# A nanobody against an archaeal antibiotic biosynthesis monooxygenase

The starting design is a nanobody that lays all three CDR loops across a surface of strands and helices on its target, an archaeal antibiotic biosynthesis monooxygenase. Every structure and outcome here is a computational prediction, and nothing has been measured in an assay.

Target sequence: MTITLIATMSIREGMMEDAKKALKEGVPKVLANEPGLLEYSPHTVGGKGNENLIIFYEIYKDQEAQKIHGENQRKFDFMHTFGRYVDRNVPVDFKFCSKIL

Starting nanobody, numbered sequentially along the chain: QVKLQQSGGGLVQPGGSLRLSCAASESVDNILVDGWYRQAPGNQRELVATIYNGVLASYADSVKGRFTISRDNAKNTVYLQMNNLEPGDTAVYYCNLRAVRGDRLSPPYWGQGTQVTVSS

In silico complex, binder last:
Amino acid sequence: MTITLIATMSIREGMMEDAKKALKEGVPKVLANEPGLLEYSPHTVGGKGNENLIIFYEIYKDQEAQKIHGENQRKFDFMHTFGRYVDRNVPVDFKFCSKIL
Amino acid sequence: QVKLQQSGGGLVQPGGSLRLSCAASESVDNILVDGWYRQAPGNQRELVATIYNGVLASYADSVKGRFTISRDNAKNTVYLQMNNLEPGDTAVYYCNLRAVRGDRLSPPYWGQGTQVTVSS
């Protein structure tokens, strides 16, 4: 059973371009190292008031794939590098999703 | 079945420090988020700090720069280091965690609470 997750992070004022650069470098490496991570795509959010948001759209093959992803985030520099740009005043938001179709 | 046991609170003078601990009774797989909350008499419980996957911390404005959340997975424990304490930090502090279970987050597992009193 796949696991679908939308994680929303707020980026520190003035740091969005640095955040995007870190994502462009890091996300492909995450995907290459995690065959059970079927989708791992950061997006900006349109609309007034959303200028500092990044949403990750994530699909895991199963719960083991999600566990591996969590372990890798702790081990590898990508999340520490990208995390420098994340706003510390706003907790990460999580929504677990199910397809309607 | 998982119990969160809190320790490290107490009475401290303004400017002092305390480290709160929140130890799980057993290893909890796939922890996604840990949190610390506080509730003063007559107030609603408020978020103090969270840490996503043991890596990405966030803090309420009132404690930013003074408090640090961390997780030690080897000890199944999340910590709140509280420095430069002020009388306004007086409250009962609660930890929680939530783990990924199938296609959802678990309900929060809560600690029992520990009193922190900042008074001269």

The binder's L32, V33, Y52, V100 and L105 gather around two strand phenylalanines of the target, F94 and F96. In CDR2, N53 hydrogen-bonds to the target's helical Q73 and R74, while V55 and L56 cover a neighboring patch that includes target M79 and G83. Farther along, the backbone of binder Y59 pairs with that of target R88, and framework residues D61 and K64 hydrogen-bond to target N89.

A script chooses the mutations. Each candidate is built on and compared with the baseline, the best design so far.

## Around the target's phenylalanines

The first candidate carries V33->I, at a CDR1 valine resting on target F94. Computed binding holds steady, and the baseline stays. Isoleucine touches the same ring, so its extra carbon apparently fits without finding anything new.

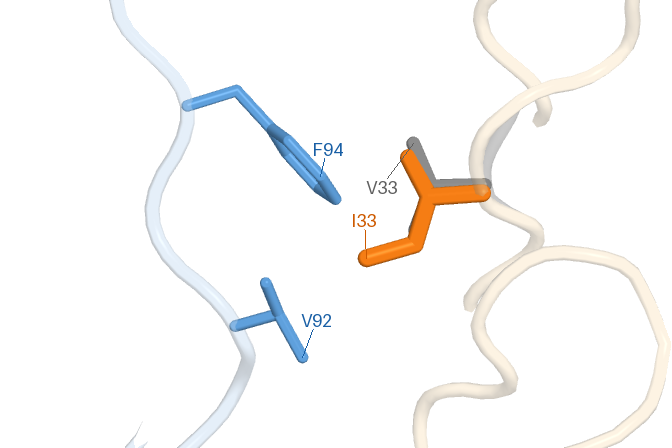
V33->I beside target V92 and F94, with the old side chain gray, the new one orange and target residues blue. In every panel, a dashed line is a polar contact in that particular model; some don't hold up in repeat predictions, and the text doesn't count them.

Next come D103->G and R104->P in CDR3. The aspartate grazes target F96 and S98, and the arginine just reaches F96. Computed binding goes down sharply, and no reliable pose emerges. Such light contacts hardly explain it; a flexible glycine next to a rigid proline may reshape the loop.

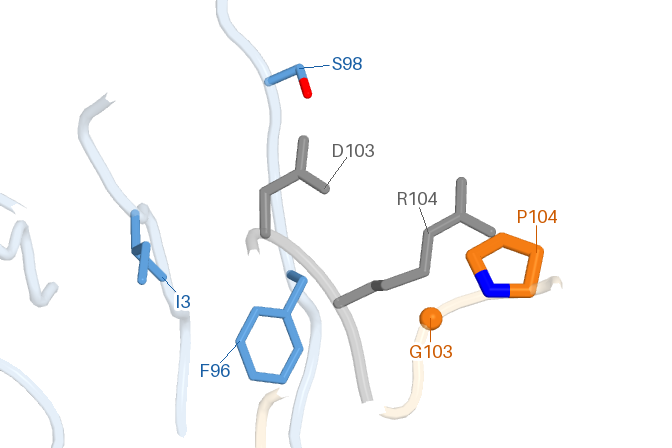
D103->G and R104->P, overlaid near target I3, F96 and S98.

Y52->V replaces a CDR2 tyrosine lying against target V92 and F94. Computed binding is essentially unchanged, so the tyrosine stays. Valine keeps both contacts, while binder L56 trades target M9 for R88 and binder A57 gains a backbone hydrogen bond to R88. A smaller nonpolar group seems sufficient here.

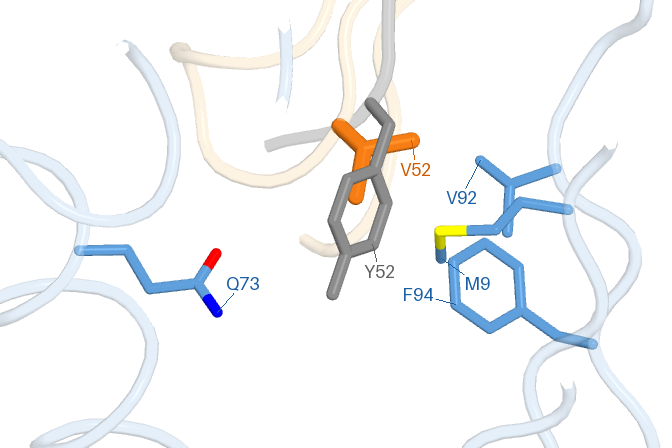
Y52->V among target M9, Q73, V92 and F94.

In CDR3, V100 sits against target Q66 and F96 and hydrogen-bonds through its backbone to Q63. With V100->Y, computed binding falls steeply and the complex cannot be modelled with confidence. The space between helix and strand is probably too tight for a tyrosine ring.

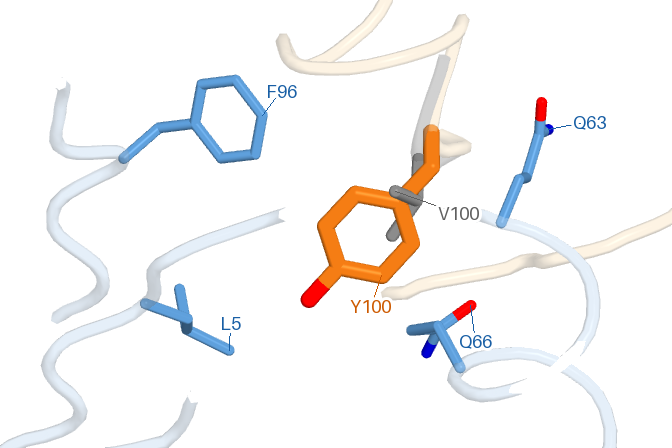
V100->Y with target L5, Q63, Q66 and F96.

## CDR2 and the margins of the interface

A57->P alters a CDR2 residue that brushes target R88, and its companion A99->V alters a CDR3 residue with no lasting target contact. Computed binding goes up, and both enter the baseline. Proline now packs against R88 and may stiffen the stretch leading to the backbone pairing at binder Y59. V99 still makes no steady contact, but could help indirectly, so the credit cannot be divided.

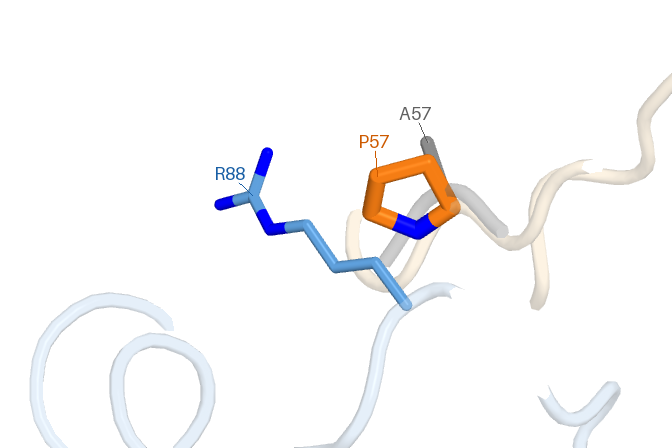
A57->P next to target R88.

D34->N removes a negative charge from a CDR1 position that has no steady contact with the target. Computed binding rises, and the baseline takes up N34. The asparagine stays out of contact too. Elsewhere, binder N30 gains a hydrogen bond to target Q66, binder G102 loses its bond to target Q63, and binder R71 approaches the like-charged target R74. These mixed changes do not explain the gain, which may come from altered charge or loop support.

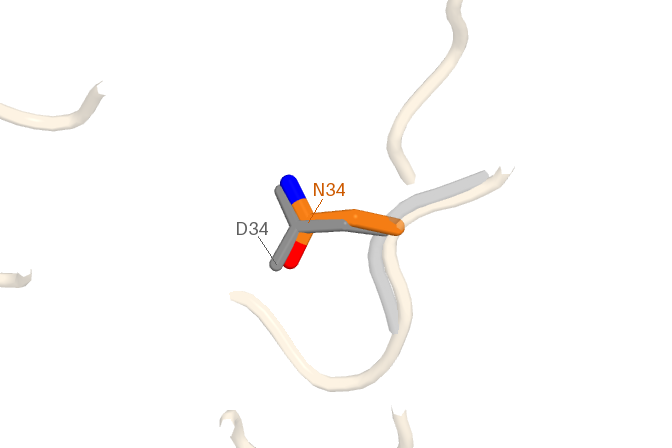
D34->N, with no target residue near enough to draw.

Y52->V returns alongside L56->W. The tyrosine touches target V92 and F94, and the leucine touches M9, M79, G83 and V92. The result is a large drop in computed binding. Valine keeps the tyrosine's partners, and tryptophan adds target F82, V86 and a hydrogen bond to Q73, but binder N53 loses its bonds to target G70 and R74. Since Y52->V alone was neutral on an earlier baseline, the likelier cause is the bulky tryptophan dislodging its neighbors.

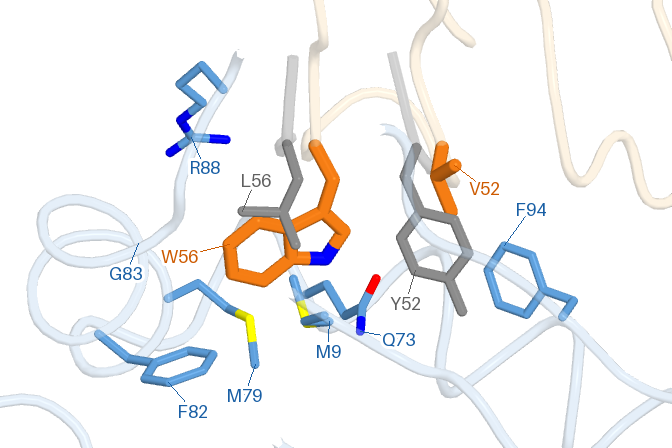
L56->W and Y52->V amid target M9, Q73, M79, F82, G83, R88 and F94.

## The helix side and the strand side

N30->S and V100->L both lie near target Q66. N30 hydrogen-bonds to it and leans on K67, while V100 touches it along with F96. Computed binding goes down. S30 instead makes a backbone hydrogen bond to target R74, and L100 leaves Q66 to contact both phenylalanines, which binder L32 gives up. The longer leucine may be displacing CDR1, though the serine could also be responsible.

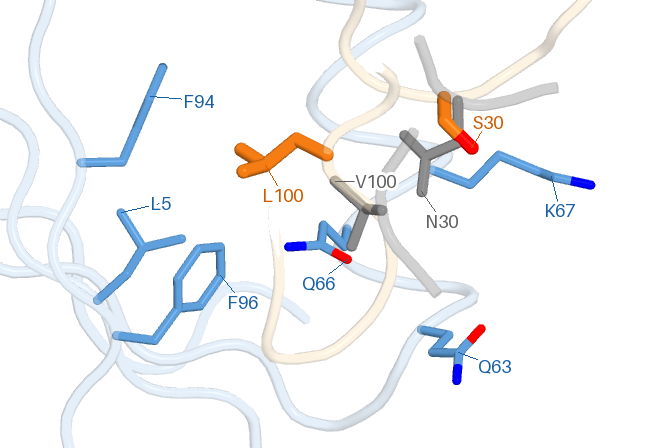
V100->L and N30->S near target L5, Q63, Q66, K67, F94 and F96.

The following candidate pairs S58->F, at a serine against target P91, with L105->M, at a leucine spanning target F94 and F96. Here computed binding declines. F58 spreads over target N89, V90 and P91, but M105 holds only F96. Binder V33 also leaves F94, and N30 loses its bond to target Q66. Extra contact on the target's loop apparently cannot repay these losses.

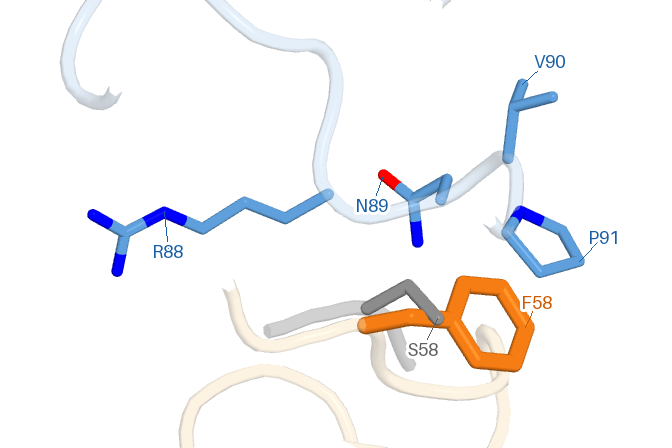
S58->F along target R88, N89, V90 and P91.

L105->W changes that same leucine on target F94 and F96, this time alone. Computed binding goes down, and the pose shifts. Tryptophan reaches target I3, L5 and F96 and hydrogen-bonds to the backbone of T4. Binder I31 moves onto the target's helix, while L32 loses both phenylalanines. The large ring seems to fit only by pulling CDR1 out of place.

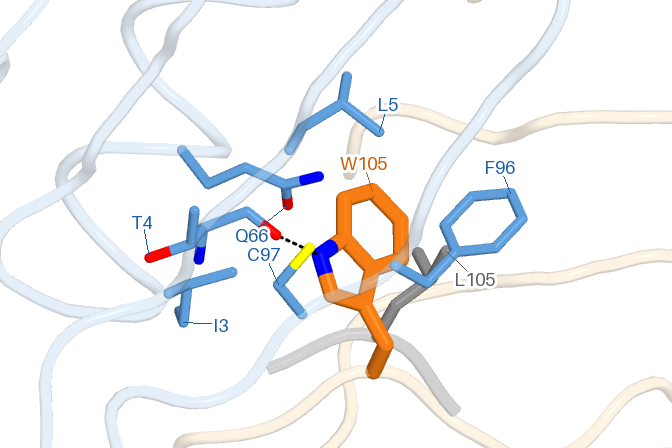
An overlay of L105->W with target I3, T4, L5, Q66, F96 and C97.

N53->W and L56->S arrive together in CDR2. N53 hydrogen-bonds to target Q73, R74 and the G70 backbone, and L56 covers M9, M79, G83 and V92. Computed binding plunges, leaving no dependable pose. Tryptophan is unlikely to reproduce the asparagine's bonds, and serine offers little nonpolar surface, so either might account for it.

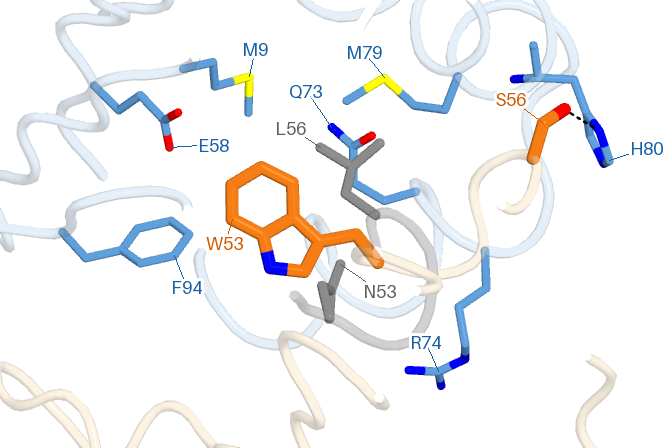
N53->W and L56->S with target M9, E58, Q73, R74, M79, H80 and F94.

In CDR1, L32->F and V33->L enlarge two residues on target F94, with L32 also touching F96. Computed binding goes up, and this pair joins the baseline. F32 keeps both rings and extends to target L5, while L33 stays on F94. Binder Y52 leaves target V92 and hydrogen-bonds to Q73, and binder L56 loses target M9 and M79. Fuller coverage of the hydrophobic strands is a plausible reason, although neither mutation is tested alone.

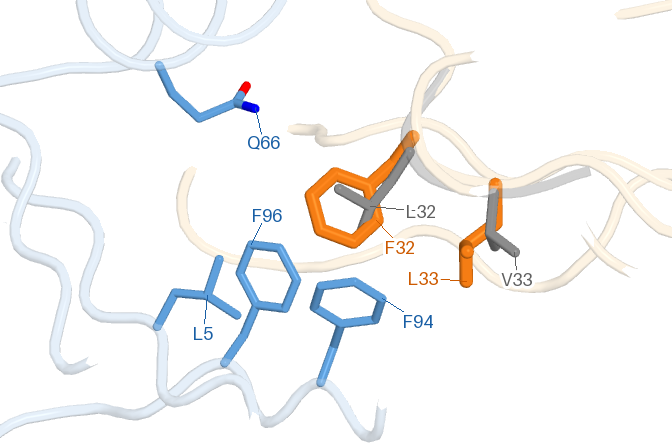
L32->F and V33->L facing target L5, Q66, F94 and F96.

## CDR3 and the target's outer loop

R101->S shortens a residue that only skims target Q63, and L105->I moves the branch in a side chain now resting on target F96. Computed binding goes down heavily, with no convincing placement of the binder. The contacts say little about why; either change might disturb the shape of CDR3.

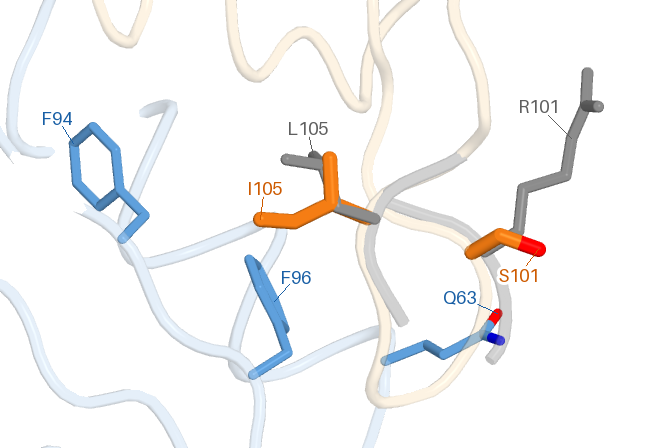
L105->I and R101->S, overlaid beside target Q63, F94 and F96.

S58->G removes a side chain that touches target P91 and hydrogen-bonds to the R88 backbone, while L105->F replaces the leucine on target F96. The pair lowers computed binding. F105 adds target I3 and L5, but G58 scarcely reaches the target, and binder Y59, D61 and K64 all lose their hydrogen bonds to target N89. Loosening this polar edge probably outweighs the new packing.

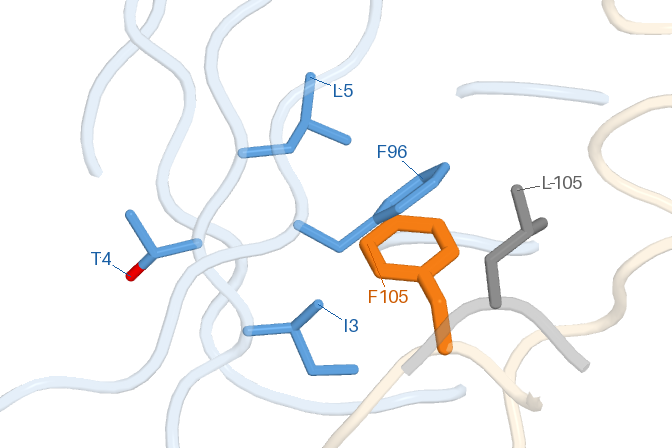
L105->F against target I3, T4, L5 and F96.

S58->V and L105->Y replace the same serine, on target R88 and P91, and the same leucine, on F96. Computed binding drops a long way, and the nanobody docks differently. V58 lands on target P28 and K29, and Y105 on target L31, L38 and E39, pairing backbones with L38. Losing the serine hydroxyl while adding bulk at 105 may make the original site unfavorable.

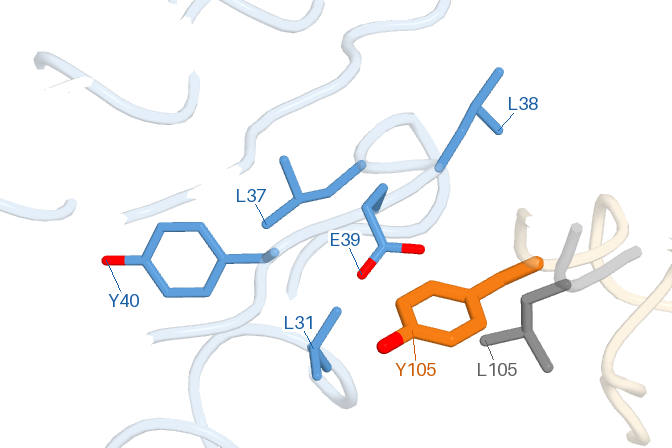
An overlay of L105->Y with target L31, L37, L38, E39 and Y40.

## Across the hydrophobic center

Y52->D changes a tyrosine that now packs against target Q73 and F94 and hydrogen-bonds to Q73. Down goes computed binding, by a wide margin, and the pose becomes uncertain. Valine was tolerated here earlier, so the problem is more likely a charge buried against F94 than the missing ring.

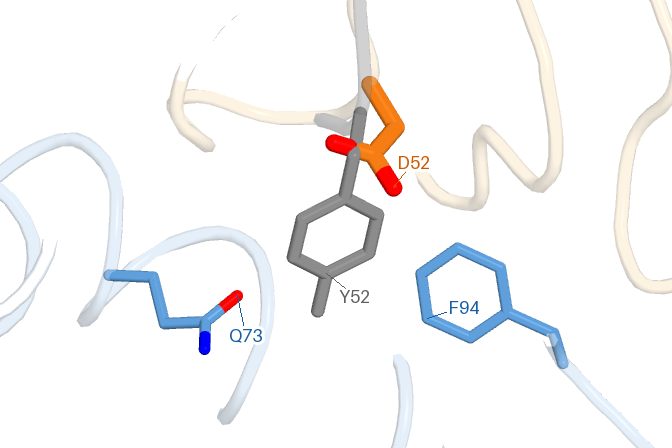
Y52->D, overlaid beside target Q73 and F94.

F32->W enlarges the ring on target L5, F94 and F96, and D103->V replaces an aspartate touching target M1. Computed binding sinks substantially. V103 meets target I3, while W32 abandons the strands for target R74 and several CDR2 contacts rearrange. Tryptophan may exceed the room available, though the valine's share is unknown.

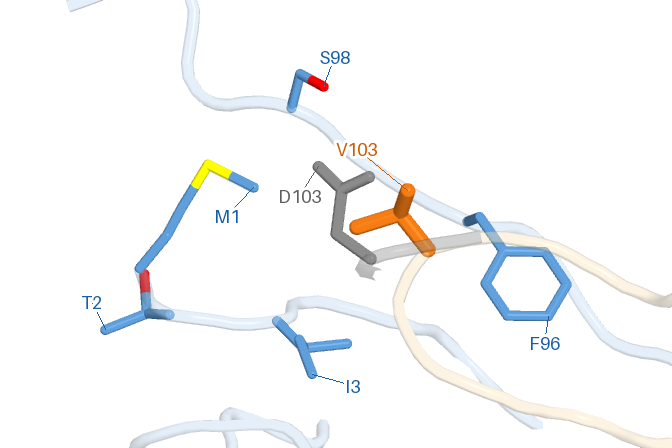
D103->V near target M1, T2, I3, F96 and S98.

L56->G strips away a side chain on target V86, and V100->L lengthens the one on target Q66 and F96. Computed binding goes far down, without a trustworthy pose. V100->L retained a pose in its earlier pairing, which casts suspicion on the glycine without isolating it.

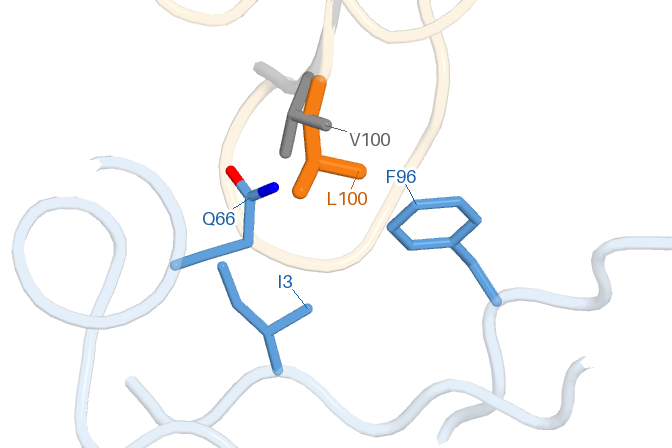
V100->L, overlaid near target I3, Q66 and F96.

## What this target wants

The best design carries L32->F, V33->L, D34->N, A57->P and A99->V. Its computed binding is far above the starting design's, and its interface is predicted with confidence.

Best design: QVKLQQSGGGLVQPGGSLRLSCAASESVDNIFLNGWYRQAPGNQRELVATIYNGVLPSYADSVKGRFTISRDNAKNTVYLQMNNLEPGDTAVYYCNLRVVRGDRLSPPYWGQGTQVTVSS

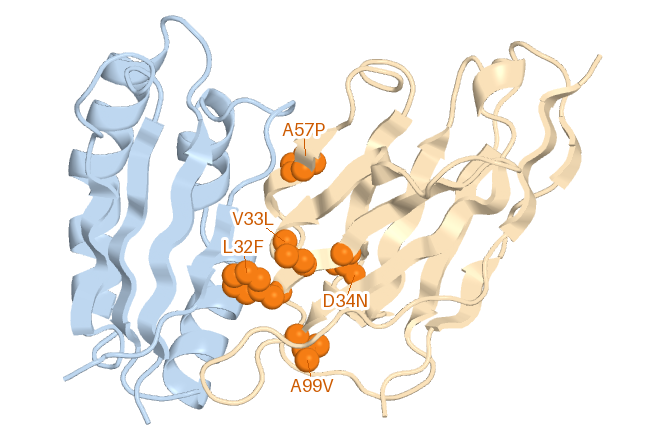
The whole final complex, with the target pale blue, the binder pale orange and side chains that differ from the start as orange spheres.

The predictions favor well-fitted nonpolar coverage of target L5, F94 and F96. On the binder, that means phenylalanine at 32, an aliphatic residue at 33, tyrosine or perhaps valine at 52, compact valine at 100 and leucine at 105. Leucine at 56 suits the neighboring patch around target V86.

Around this center, they favor polar partners. Binder N30 and N53 hydrogen-bond to the helix at target Q66, G70, Q73 and R74, and binder D29 forms a salt bridge with target K67. Binder S58, Y59, D61 and K64 hold the target's R88 and N89 loop. Neutral asparagine is preferred to aspartate at binder position 34, and P57 is favored together with V99.

The clearest things to avoid are aspartate at binder position 52, tyrosine at 100 and tryptophan at 105. Paired mutations also argue, less directly, against tryptophan at 32, 53 or 56, shrinking L56, replacing S58, and putting glycine and proline at 103 and 104. Larger side chains often find new contacts on this target, yet computed binding tends to go down when established ones are lost in exchange.